# Designing a minibinder against a Spirosoma response regulatory domain

The target is a response regulatory domain-containing protein from Spirosoma.

Target sequence: MKPIQGQLHLTTNFNNAKLLVIESNNSHWELIQQALKSSLHEVTCQHAATAEEALRLINQWTEQELGLPKLIILDLYLPHQSDGLSLLQKIKSKEPAISSIPVVIFSASGARSDIQSAYQSGASAYMIKPQDAQQWTRVFTHLRQYWWETVHLPNVNYRL

Starting binder sequence: DLEFVIPALFRIIAIYASDRFSFALMLLVGSVIENYKPENGGDIDPKELAEEVYEELREVAENKSDDDDLEQILDAIEEIAEELQ

Predicted complex (target, then binder):
């Protein structure tokens, strides 16, 4: 019974979900776009290559509320770390409709100070970019496989 | 055994987290799995993986005070990790 409930919630979240991807590196943007297309094709994606473009989009959507993204994926180096952190802080300082949008960092940096700074600035999660392109796709495939398959999980005693 | 632990981690998030947050947390867990390197370079130990996911989610929780969803998620993962030997 409960696995079916989890499946229904995830299906609702997928349909017409809009993501904002803030990524200045074109090659990395292409990898993210390809991974989303192959693994989460129900999700629509808006790209911003700069912090300024991202803020302009967010401001436009704020006036129309109905178009706000459900999640923001943000490269911390945009192109500098201070640019990504500054943008994160600006997003989190806005009104609740915007500040409540989860911001997931997706960065090549595994540096402890970068991770701590991002969380202290309000990041919802910090993801480290994997070493190869197939791993990028698998990050999103894990989400689809297990989230989508919650009704198919063994329901015996996963809590051991 | 990884074939039960990994799905349980995602299921815990699906049960307790809100719709938007659930999406972000599942992406995080997927990232942890793909970047995880076993301490001895051997097979992935299910308990070590669960503990790694716990530590990453604890860091999220330290910056989102009074979040009941995160507390429930952390408790559930801790229970699974404690039962793995």
């Amino acid at each position: 019974m409960k696995p079916i409930q989890g499946q229904l919630h995830l299906t609702t979240n997928f349909n017409n979900a809009k993501l904002l991807v803030i990524e200045s590196n074109n090659s990395h943007w292409e990898l993210i776009q390809q991974a989303l297309k192959s693994s989460l094709h129900e999700v629509t994606c808006q790209h911003a290559a700069t912090a300024e473009e991202a803020l302009r989009l967010i401001n436009q959507w704020t006036e129309q509320e109905l178009g706000l993204p459900k999640l923001i994926i943000l490269d911390l180096y945009l192109p500098h770390q201070s640019d990504g952190l500054s943008l994160l802080q600006k997003i989190k300082s806005k009104e609740p409709a915007i500040s409540s949008i989860p911001v997931v960092i997706f960065s090549a940096s595994g540096a402890r100070s970068d991770i701590q700074s991002a969380y202290q600035s309000g990041a919802s999660a910090y993801m480290i970019k994997p070493q190869d392109a197939q791993q990028w796709t698998r990050v999103f495939t894990h989400l689809r496989q297990y989230w989508w398959e919650t009704v198919h999980l063994p329901n015996v005693n996963y809590r051991l | 055994d990884l074939e039960f632990v990994i799905p349980a981690l995602f299921r815990i998030i699906a049960i307790y987290a809100s719709d938007r947050f659930s999406f972000a947390l599942m992406l995080l867990v997927g990232s942890v799995i793909e970047n995880y390197k076993p301490e001895n370079g051997g097979d992935i130990d299910p308990k070590e993986l669960a503990e790694e996911v716990y530590e990453e989610l604890r860091e999220v929780a330290e910056n989102k005070s009074d979040d009941d969803d995160l507390e429930q998620i952390l408790d559930a993962i801790e229970e699974i990790a404690e039962e793995l030997q």

All structures and all effects on binding are computed, not measured.

## Design 1: Asp19Thr

Problem: Binder Asp19, in helix 2, hydrogen-bonds to target Asn13. Rate Asp19Thr: helps, hurts, or neutral?

Solution: It hurts predicted binding badly, leaving no reliable complex. Threonine is uncharged and branched near the backbone, and may not reproduce aspartate's polar interactions.

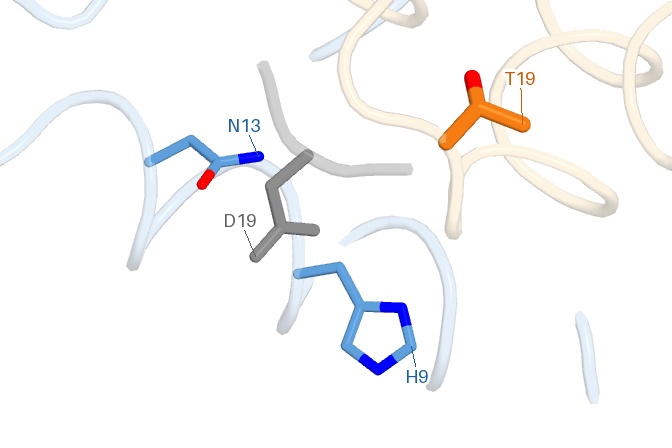
Asp19Thr near target His9 and Asn13, with the old side chain gray, the new one orange and target residues blue. In every panel, a dashed line is a polar contact in that particular model; the description keeps to bonds found in a majority of the models.

## Design 2: Phe21Trp, Gly30Ala, Glu83Ala

Problem: Binder Phe21 rests against target Ser124, Gly30 grazes Val139 and His142, and Glu83 grazes Arg159 and Leu160. Should these mutations go into affinity maturation?

Solution: No; they seem to undermine predicted binding severely, and the placement becomes uncertain. Added bulk at 21 or 30 may crowd helix 2, but neither is tested alone.

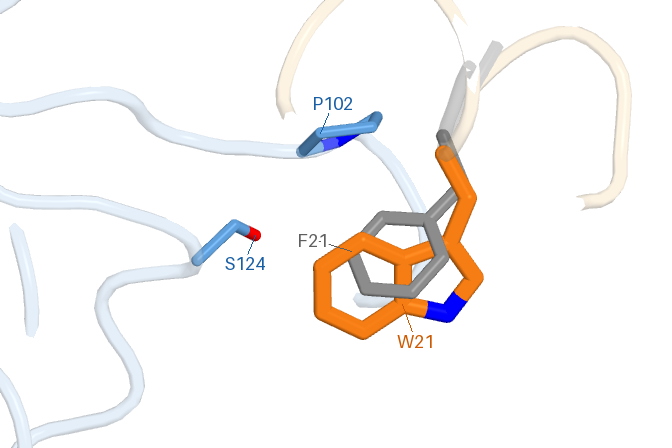
Phe21Trp near target Pro102 and Ser124.

## Design 3: Arg11Phe, Ala24Trp, Ala76Leu

Problem: Binder Arg11 brushes target Thr150, Leu153 and Tyr158. Ala24 lies near Leu71, Pro102, Val104, Ser124 and Ala125, while Ala76 has no consistent partner. Is this variant an improvement or a regression?

Solution: A large predicted regression, with no dependable binding mode. Tryptophan may not fit the enclosed space around position 24, though the other mutations could contribute.

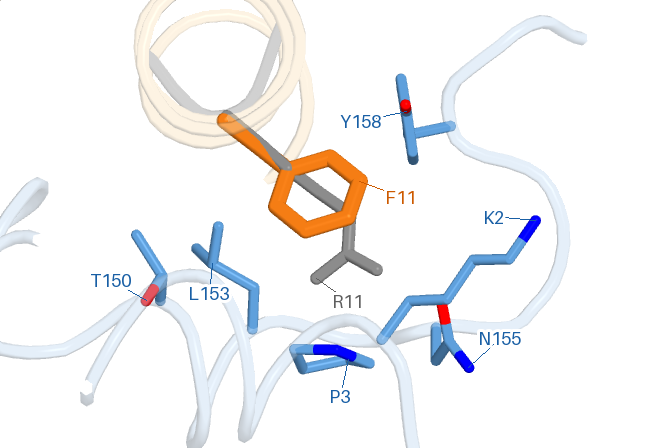
Arg11Phe near target Thr150, Leu153 and Tyr158.

## Design 4: Asp19Ser

Problem: Binder Asp19 hydrogen-bonds to target Asn13 in the current lead, still the starting sequence. Does serine here help, hurt, or make no difference?

Solution: It hurts greatly in the prediction, which yields no trustworthy complex. Unbranched serine fares like threonine, suggesting that aspartate's charge or reach matters more than branching.

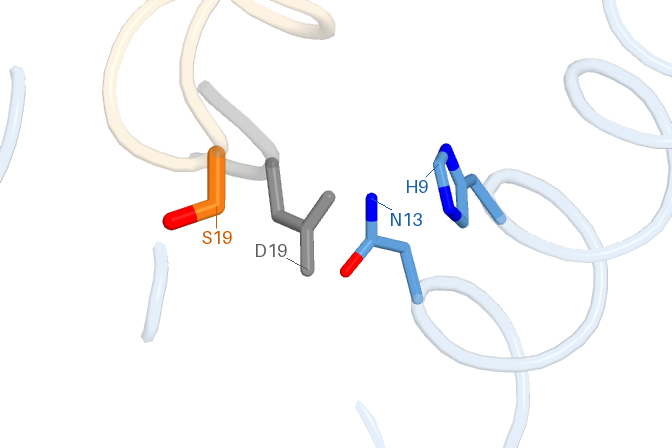
Asp19Ser near target His9 and Asn13.

## Design 5: Glu59Ile

Problem: Binder Glu59, in helix 3, forms a salt bridge with target Arg112 and leans on Tyr119. Should Glu59Ile be taken forward?

Solution: Yes; it seems to boost predicted binding, and becomes the current lead. Ile59 gives up the salt bridge but retains Tyr119, whose ring may prefer a nonpolar neighbor. Binder Asp19 also loses its bond to target Asn13, so that bond alone cannot readily explain designs 1 and 4.

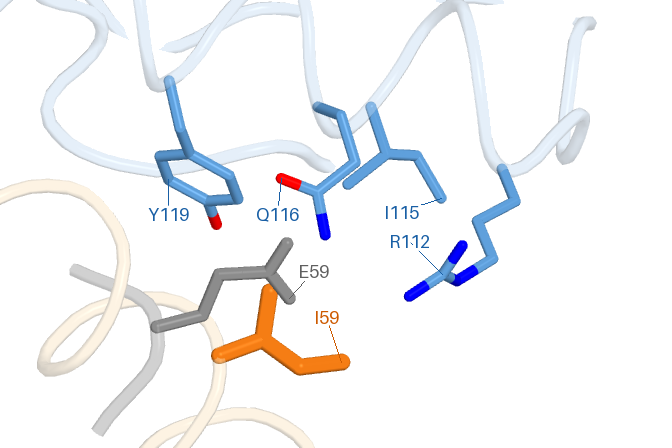
Glu59Ile near target Arg112, Ile115, Gln116 and Tyr119.

## Design 6: Pro7Gln

Problem: Binder Pro7, in helix 1, sits against target Tyr146. Is Pro7Gln an improvement or a regression over the current lead?

Solution: A predicted regression. Gln7 still meets Tyr146, so the contacts do not explain the decline. Proline's rigid ring may suit this spot better than a flexible chain.

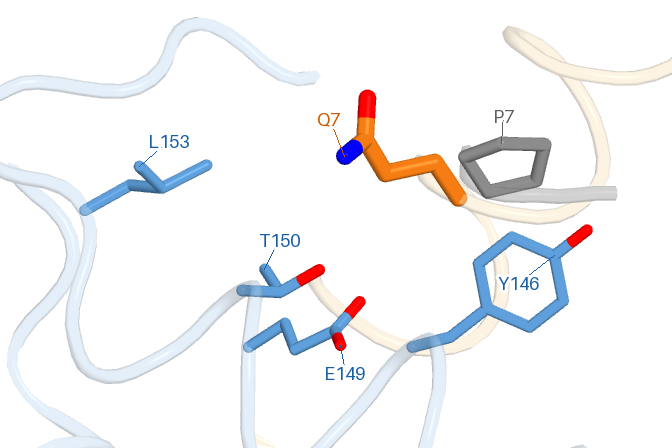
Pro7Gln near target Tyr146, Glu149, Thr150 and Leu153.

## Design 7: Phe10Leu, Arg20Tyr, Ala24Asp

Problem: Binder Phe10 contacts target His142 and Tyr146. Arg20 hydrogen-bonds to Ser100 and touches Pro102, and Ala24 lies near Leu71, Val104 and Ala125. Rate the set: helps, hurts, or neutral?

Solution: It hurts modelled binding sharply, and no convincing arrangement emerges. Possible causes include lost aromatic packing, lost arginine hydrogen bonds and a charge forced into nonpolar surroundings.

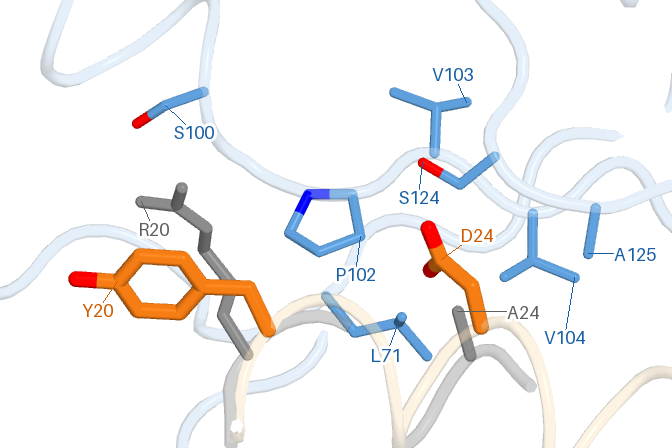
Arg20Tyr and Ala24Asp near target Leu71, Ser100, Pro102, Val104 and Ala125.

## Design 8: Arg11Glu, Asp19Asn, Leu27Ile

Problem: Binder Arg11 now forms a salt bridge with target Glu149, Asp19 skims Asn13 and Trp147, and Leu27 nestles against Met127, Phe140 and Leu143. Do these mutations belong in affinity maturation?

Solution: No; predicted binding falls steeply, with the binder's position unresolved. Glu11 could repel target Glu149, and isoleucine's branching could fit poorly at 27. Their effects cannot be separated from that of Asp19Asn.

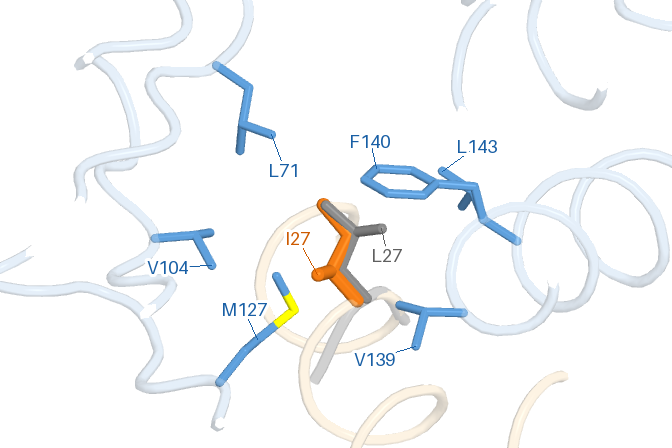
Leu27Ile near target Met127, Phe140 and Leu143.

## Design 9: Phe21Tyr, Phe23Ile, Val60Tyr

Problem: Binder Phe21 touches target Ser124, and Val60 touches Tyr119. Phe23 occupies a hydrophobic patch of target Phe14, Leu19, Leu71 and Leu143. Does the variant improve on the current lead or regress?

Solution: It regresses heavily in the model, and the binder shifts. Tyr21 has no stable partner, Ile23 contacts Leu71, Leu143 and Trp147, and Tyr60 reaches Tyr119 and Ser124. Binder Arg11 loses Glu149, and Arg20 loses Ser100 and Pro102. Bulk at 60 may displace the binder, although any of the mutations could be responsible.

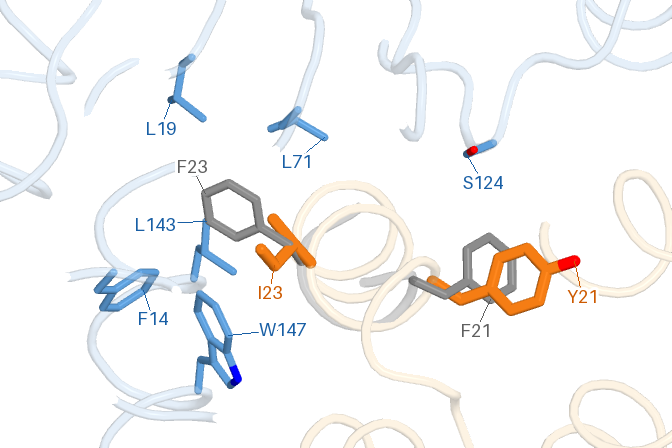
Phe23Ile and Phe21Tyr near target Phe14, Leu71, Ser124, Leu143 and Trp147.

## Design 10: Phe23Gln

Problem: Binder Phe23 lies against target Phe14, Leu19, Leu71 and Leu143. How does Phe23Gln rate: helpful, harmful, or neutral?

Solution: Very harmful to predicted binding; no credible complex forms. Burying an amide among these nonpolar side chains would probably strip away its water without supplying replacement hydrogen bonds.

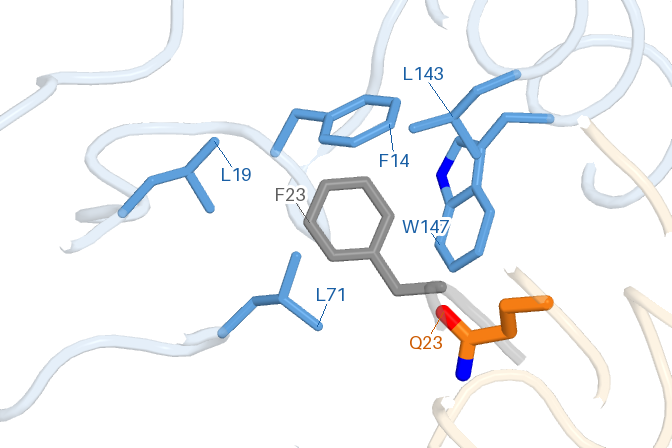
Phe23Gln near target Phe14, Leu19, Leu71 and Leu143.

## Design 11: Asn35Gln, Ala76Met, Glu79Lys

Problem: Binder Asn35 hydrogen-bonds to the backbone of target Ile128 and touches Pro130. Ala76 and Glu79, in helix 4, make no lasting target contact. Should this set advance?

Solution: No; it seems to weaken modelled binding greatly, leaving the docking uncertain. Glutamine may misplace the amide, or the helix 4 mutations may disturb the binder itself. The contacts do not settle it.

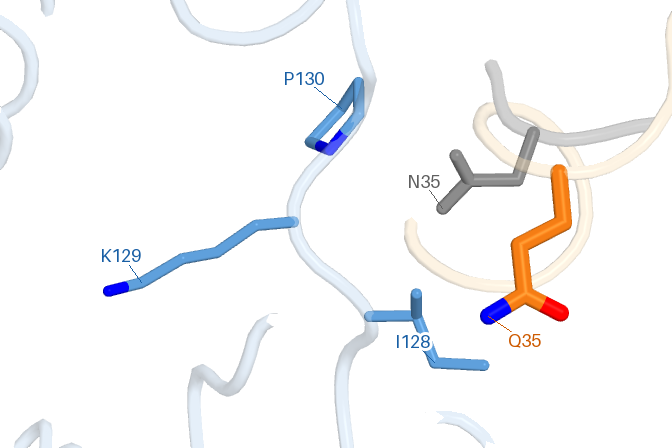
Asn35Gln near target Ile128, Lys129 and Pro130.

## Design 12: Asp19Asn, Lys37Trp, Glu56Tyr

Problem: Binder Asp19 only brushes target Asn13 and Trp147, loop residue Lys37 grazes Gln135, and Glu56 has no regular partner. Is this variant a step forward or back?

Solution: A long step back in predicted binding, with no reliable placement. Such light contacts explain little. Every Asp19 replacement so far removes a negative charge, which may matter, but the new aromatics are also suspects.

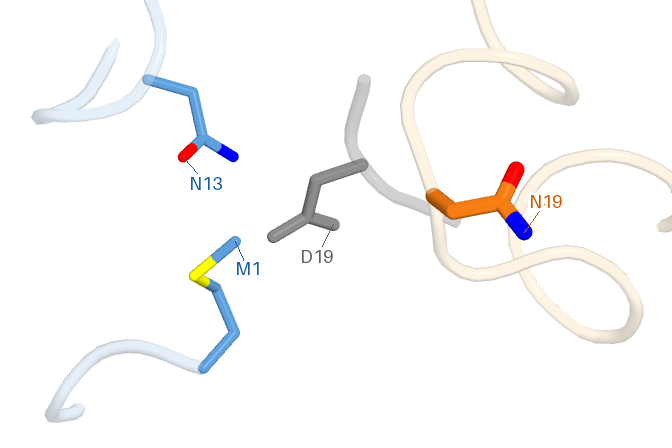
Asp19Asn near target Met1 and Asn13.

## Design 13: Phe21Glu, Phe23Leu, Val60Gly

Problem: Binder Phe21 contacts target Ser124, Phe23 sits in the patch around Phe14 and Leu71, and Val60 meets Tyr119. Rate the combination: helps, hurts, or neutral?

Solution: It helps predicted binding and becomes the current lead. Glu21 hydrogen-bonds to Ser124, while Leu23 keeps Phe14, Leu71 and Leu143. Gly60 hardly reaches Tyr119, but binder Asn63 gains contact with Gln116 and a hydrogen bond to Gln120. A polar partner for serine and room for helix 3 to settle may both contribute.

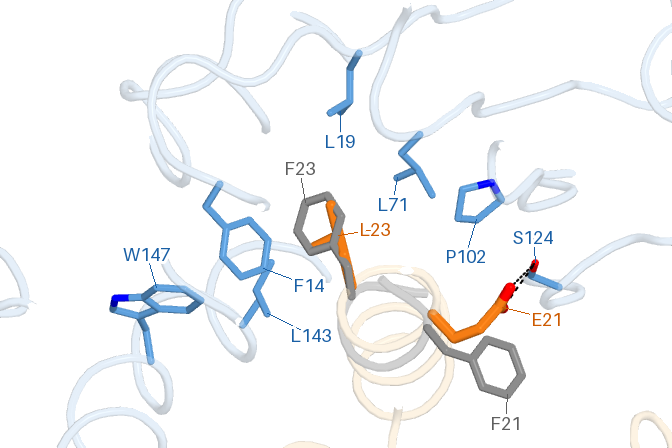
Phe23Leu and Phe21Glu near target Phe14, Leu71, Ser124 and Leu143.

## Design 14: Val5Lys, Ile15Phe, Ala76Ile

Problem: In the current lead, binder Val5 contacts target Leu160, Ile15 grazes Tyr158, and Ala76 rests against Tyr158. Should these mutations enter affinity maturation?

Solution: No; expected binding drops drastically, and no well-defined complex remains. Added charge and bulk may disrupt packing against the target's tail, or between the binder's own helices.

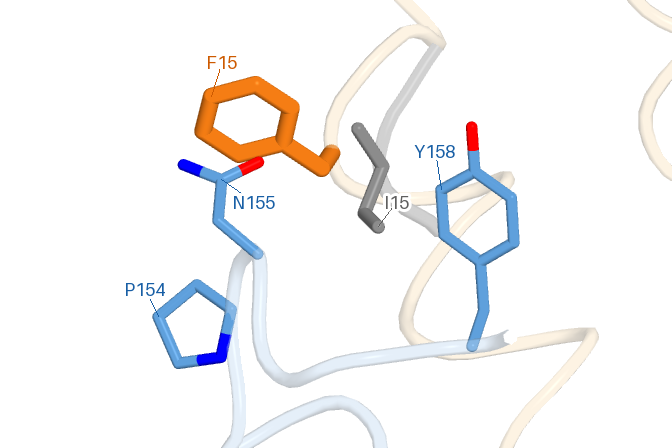
Ile15Phe near target Pro154, Asn155 and Tyr158.

## Design 15: Leu23Asn, Gly30Leu, Asn63Leu

Problem: Binder Leu23 contacts target Phe14, Leu71 and Leu143, and Gly30 skims Val139 and His142. Asn63 touches Gln116 and hydrogen-bonds to Gln120. Is the variant an improvement or a regression?

Solution: A severe predicted regression, without a dependable placement. Asn23 puts an amide in the hydrophobic patch, echoing design 10. Leu30 may also crowd the interface, and Leu63 has no side-chain group for hydrogen bonding.

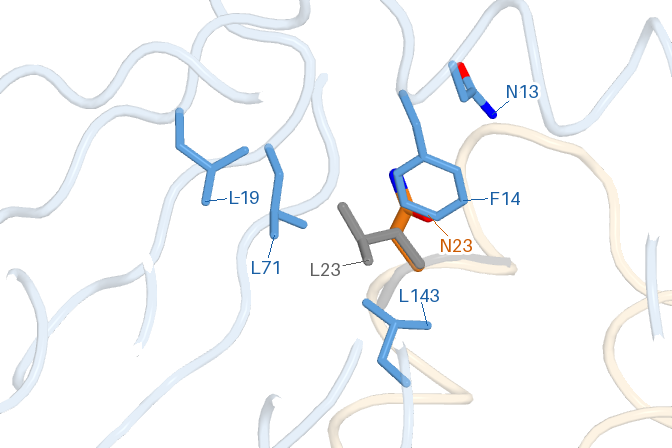
Leu23Asn near target Phe14, Leu19, Leu71 and Leu143.

## Design 16: Ser31Asn, Asn35Arg, Gly60Ala

Problem: Binder Ser31 touches target Met127, Asn35 bonds to the Ile128 backbone and touches Pro130, and Gly60 grazes Tyr119. Do these mutations help, hurt, or leave binding unchanged?

Solution: They help in the prediction and give a new current lead. Asn31 keeps Met127 and takes over the backbone hydrogen bond, Arg35 lies against Ile128, and Ala60 restores packing with Tyr119. These contacts plausibly outweigh a new approach of binder Lys37 to the like-charged target Arg138, though no single mutation can be credited.

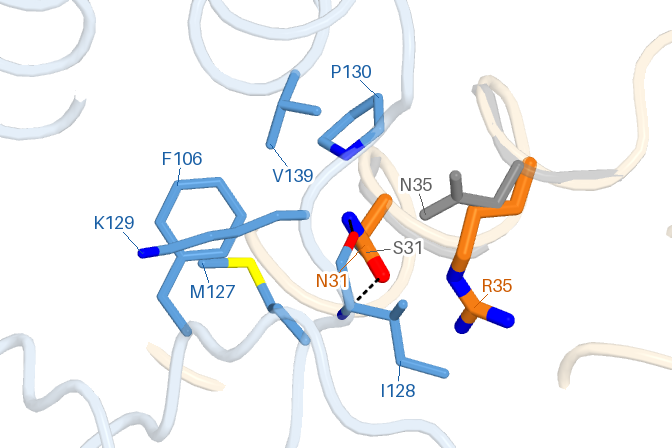
Ser31Asn and Asn35Arg near target Met127, Ile128 and Pro130.

## Design 17: Pro7Arg, Ser22Gly, Met26Ala

Problem: Binder Pro7 contacts target Tyr146 and Glu149, Ser22 brushes Trp147, and Met26 rests on Leu143 and Trp147. Should this set go into affinity maturation?

Solution: Optional; predicted binding seems about the same, so the current lead stays. The binder shifts: Arg7 has no steady partner, Ile6 loses target Tyr146, and Arg20 loses Ser100. Binder Ile13, Ala14, Leu23 and Ala26 now meet Tyr146, with Gly22 grazing it. This repacking may offset the losses.

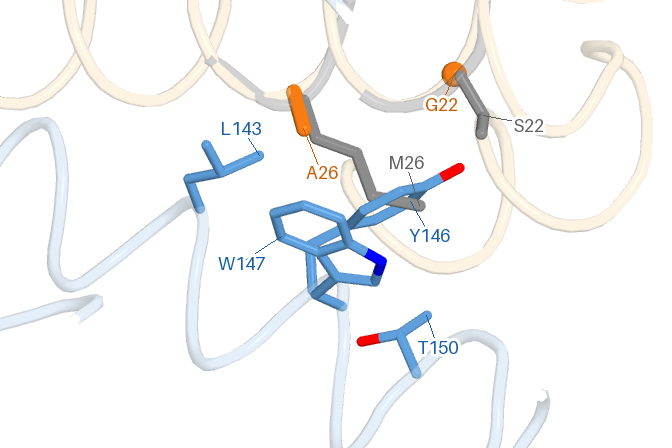
Met26Ala and Ser22Gly near target Leu143, Tyr146 and Trp147.

## The final binder

Design 16 is the best overall, with a confidently modelled interface and far better predicted binding than the start. It carries Phe21Glu, Phe23Leu, Ser31Asn, Asn35Arg, Glu59Ile and Val60Ala.

Final sequence: DLEFVIPALFRIIAIYASDRESLALMLLVGNVIERYKPENGGDIDPKELAEEVYEELRIAAENKSDDDDLEQILDAIEEIAEELQ

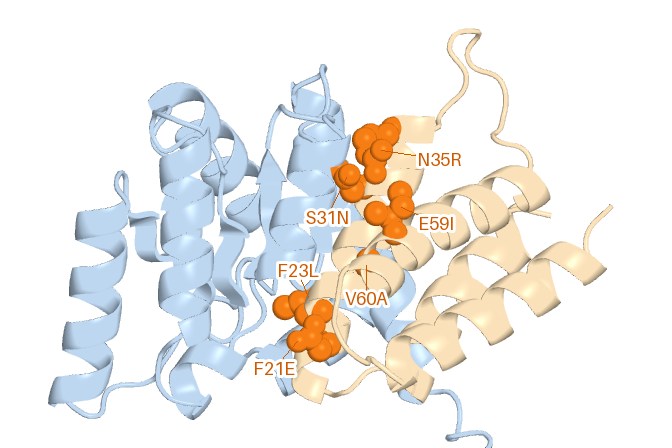
The final complex, with the target pale blue, the binder pale orange and side chains that differ from the start as orange spheres.

## What this target wants

The predictions favor a nonpolar center on binder helix 2. Leu23, Met26 and Leu27 cover target Phe14, Leu71, Met127, Phe140, Leu143 and Trp147, although Met26 can be lost in a repacked variant. On helix 1, Ile6, Pro7 and Phe10 gather around target Tyr146. On helix 3, a small residue at 60 appears to suit target Tyr119, and isoleucine is favored over glutamate at 59, even though it makes no steady contact in the final model.

Polar side chains surround this center. Binder Arg20 bonds to target Ser100, Glu21 to Ser124, Asn31 to the Ile128 backbone, and Asn63 to Gln120. Binder Glu34, never mutated, pairs with target Arg138 and His142.

The clearest things to avoid, according to the predictions, are glutamine at 23 or 7, and serine or threonine in place of Asp19. Larger residues at 24, 30 and 76, and tryptophan or tyrosine at 21 or tyrosine at 60, also appear unfavorable, but that evidence comes only from combined mutations.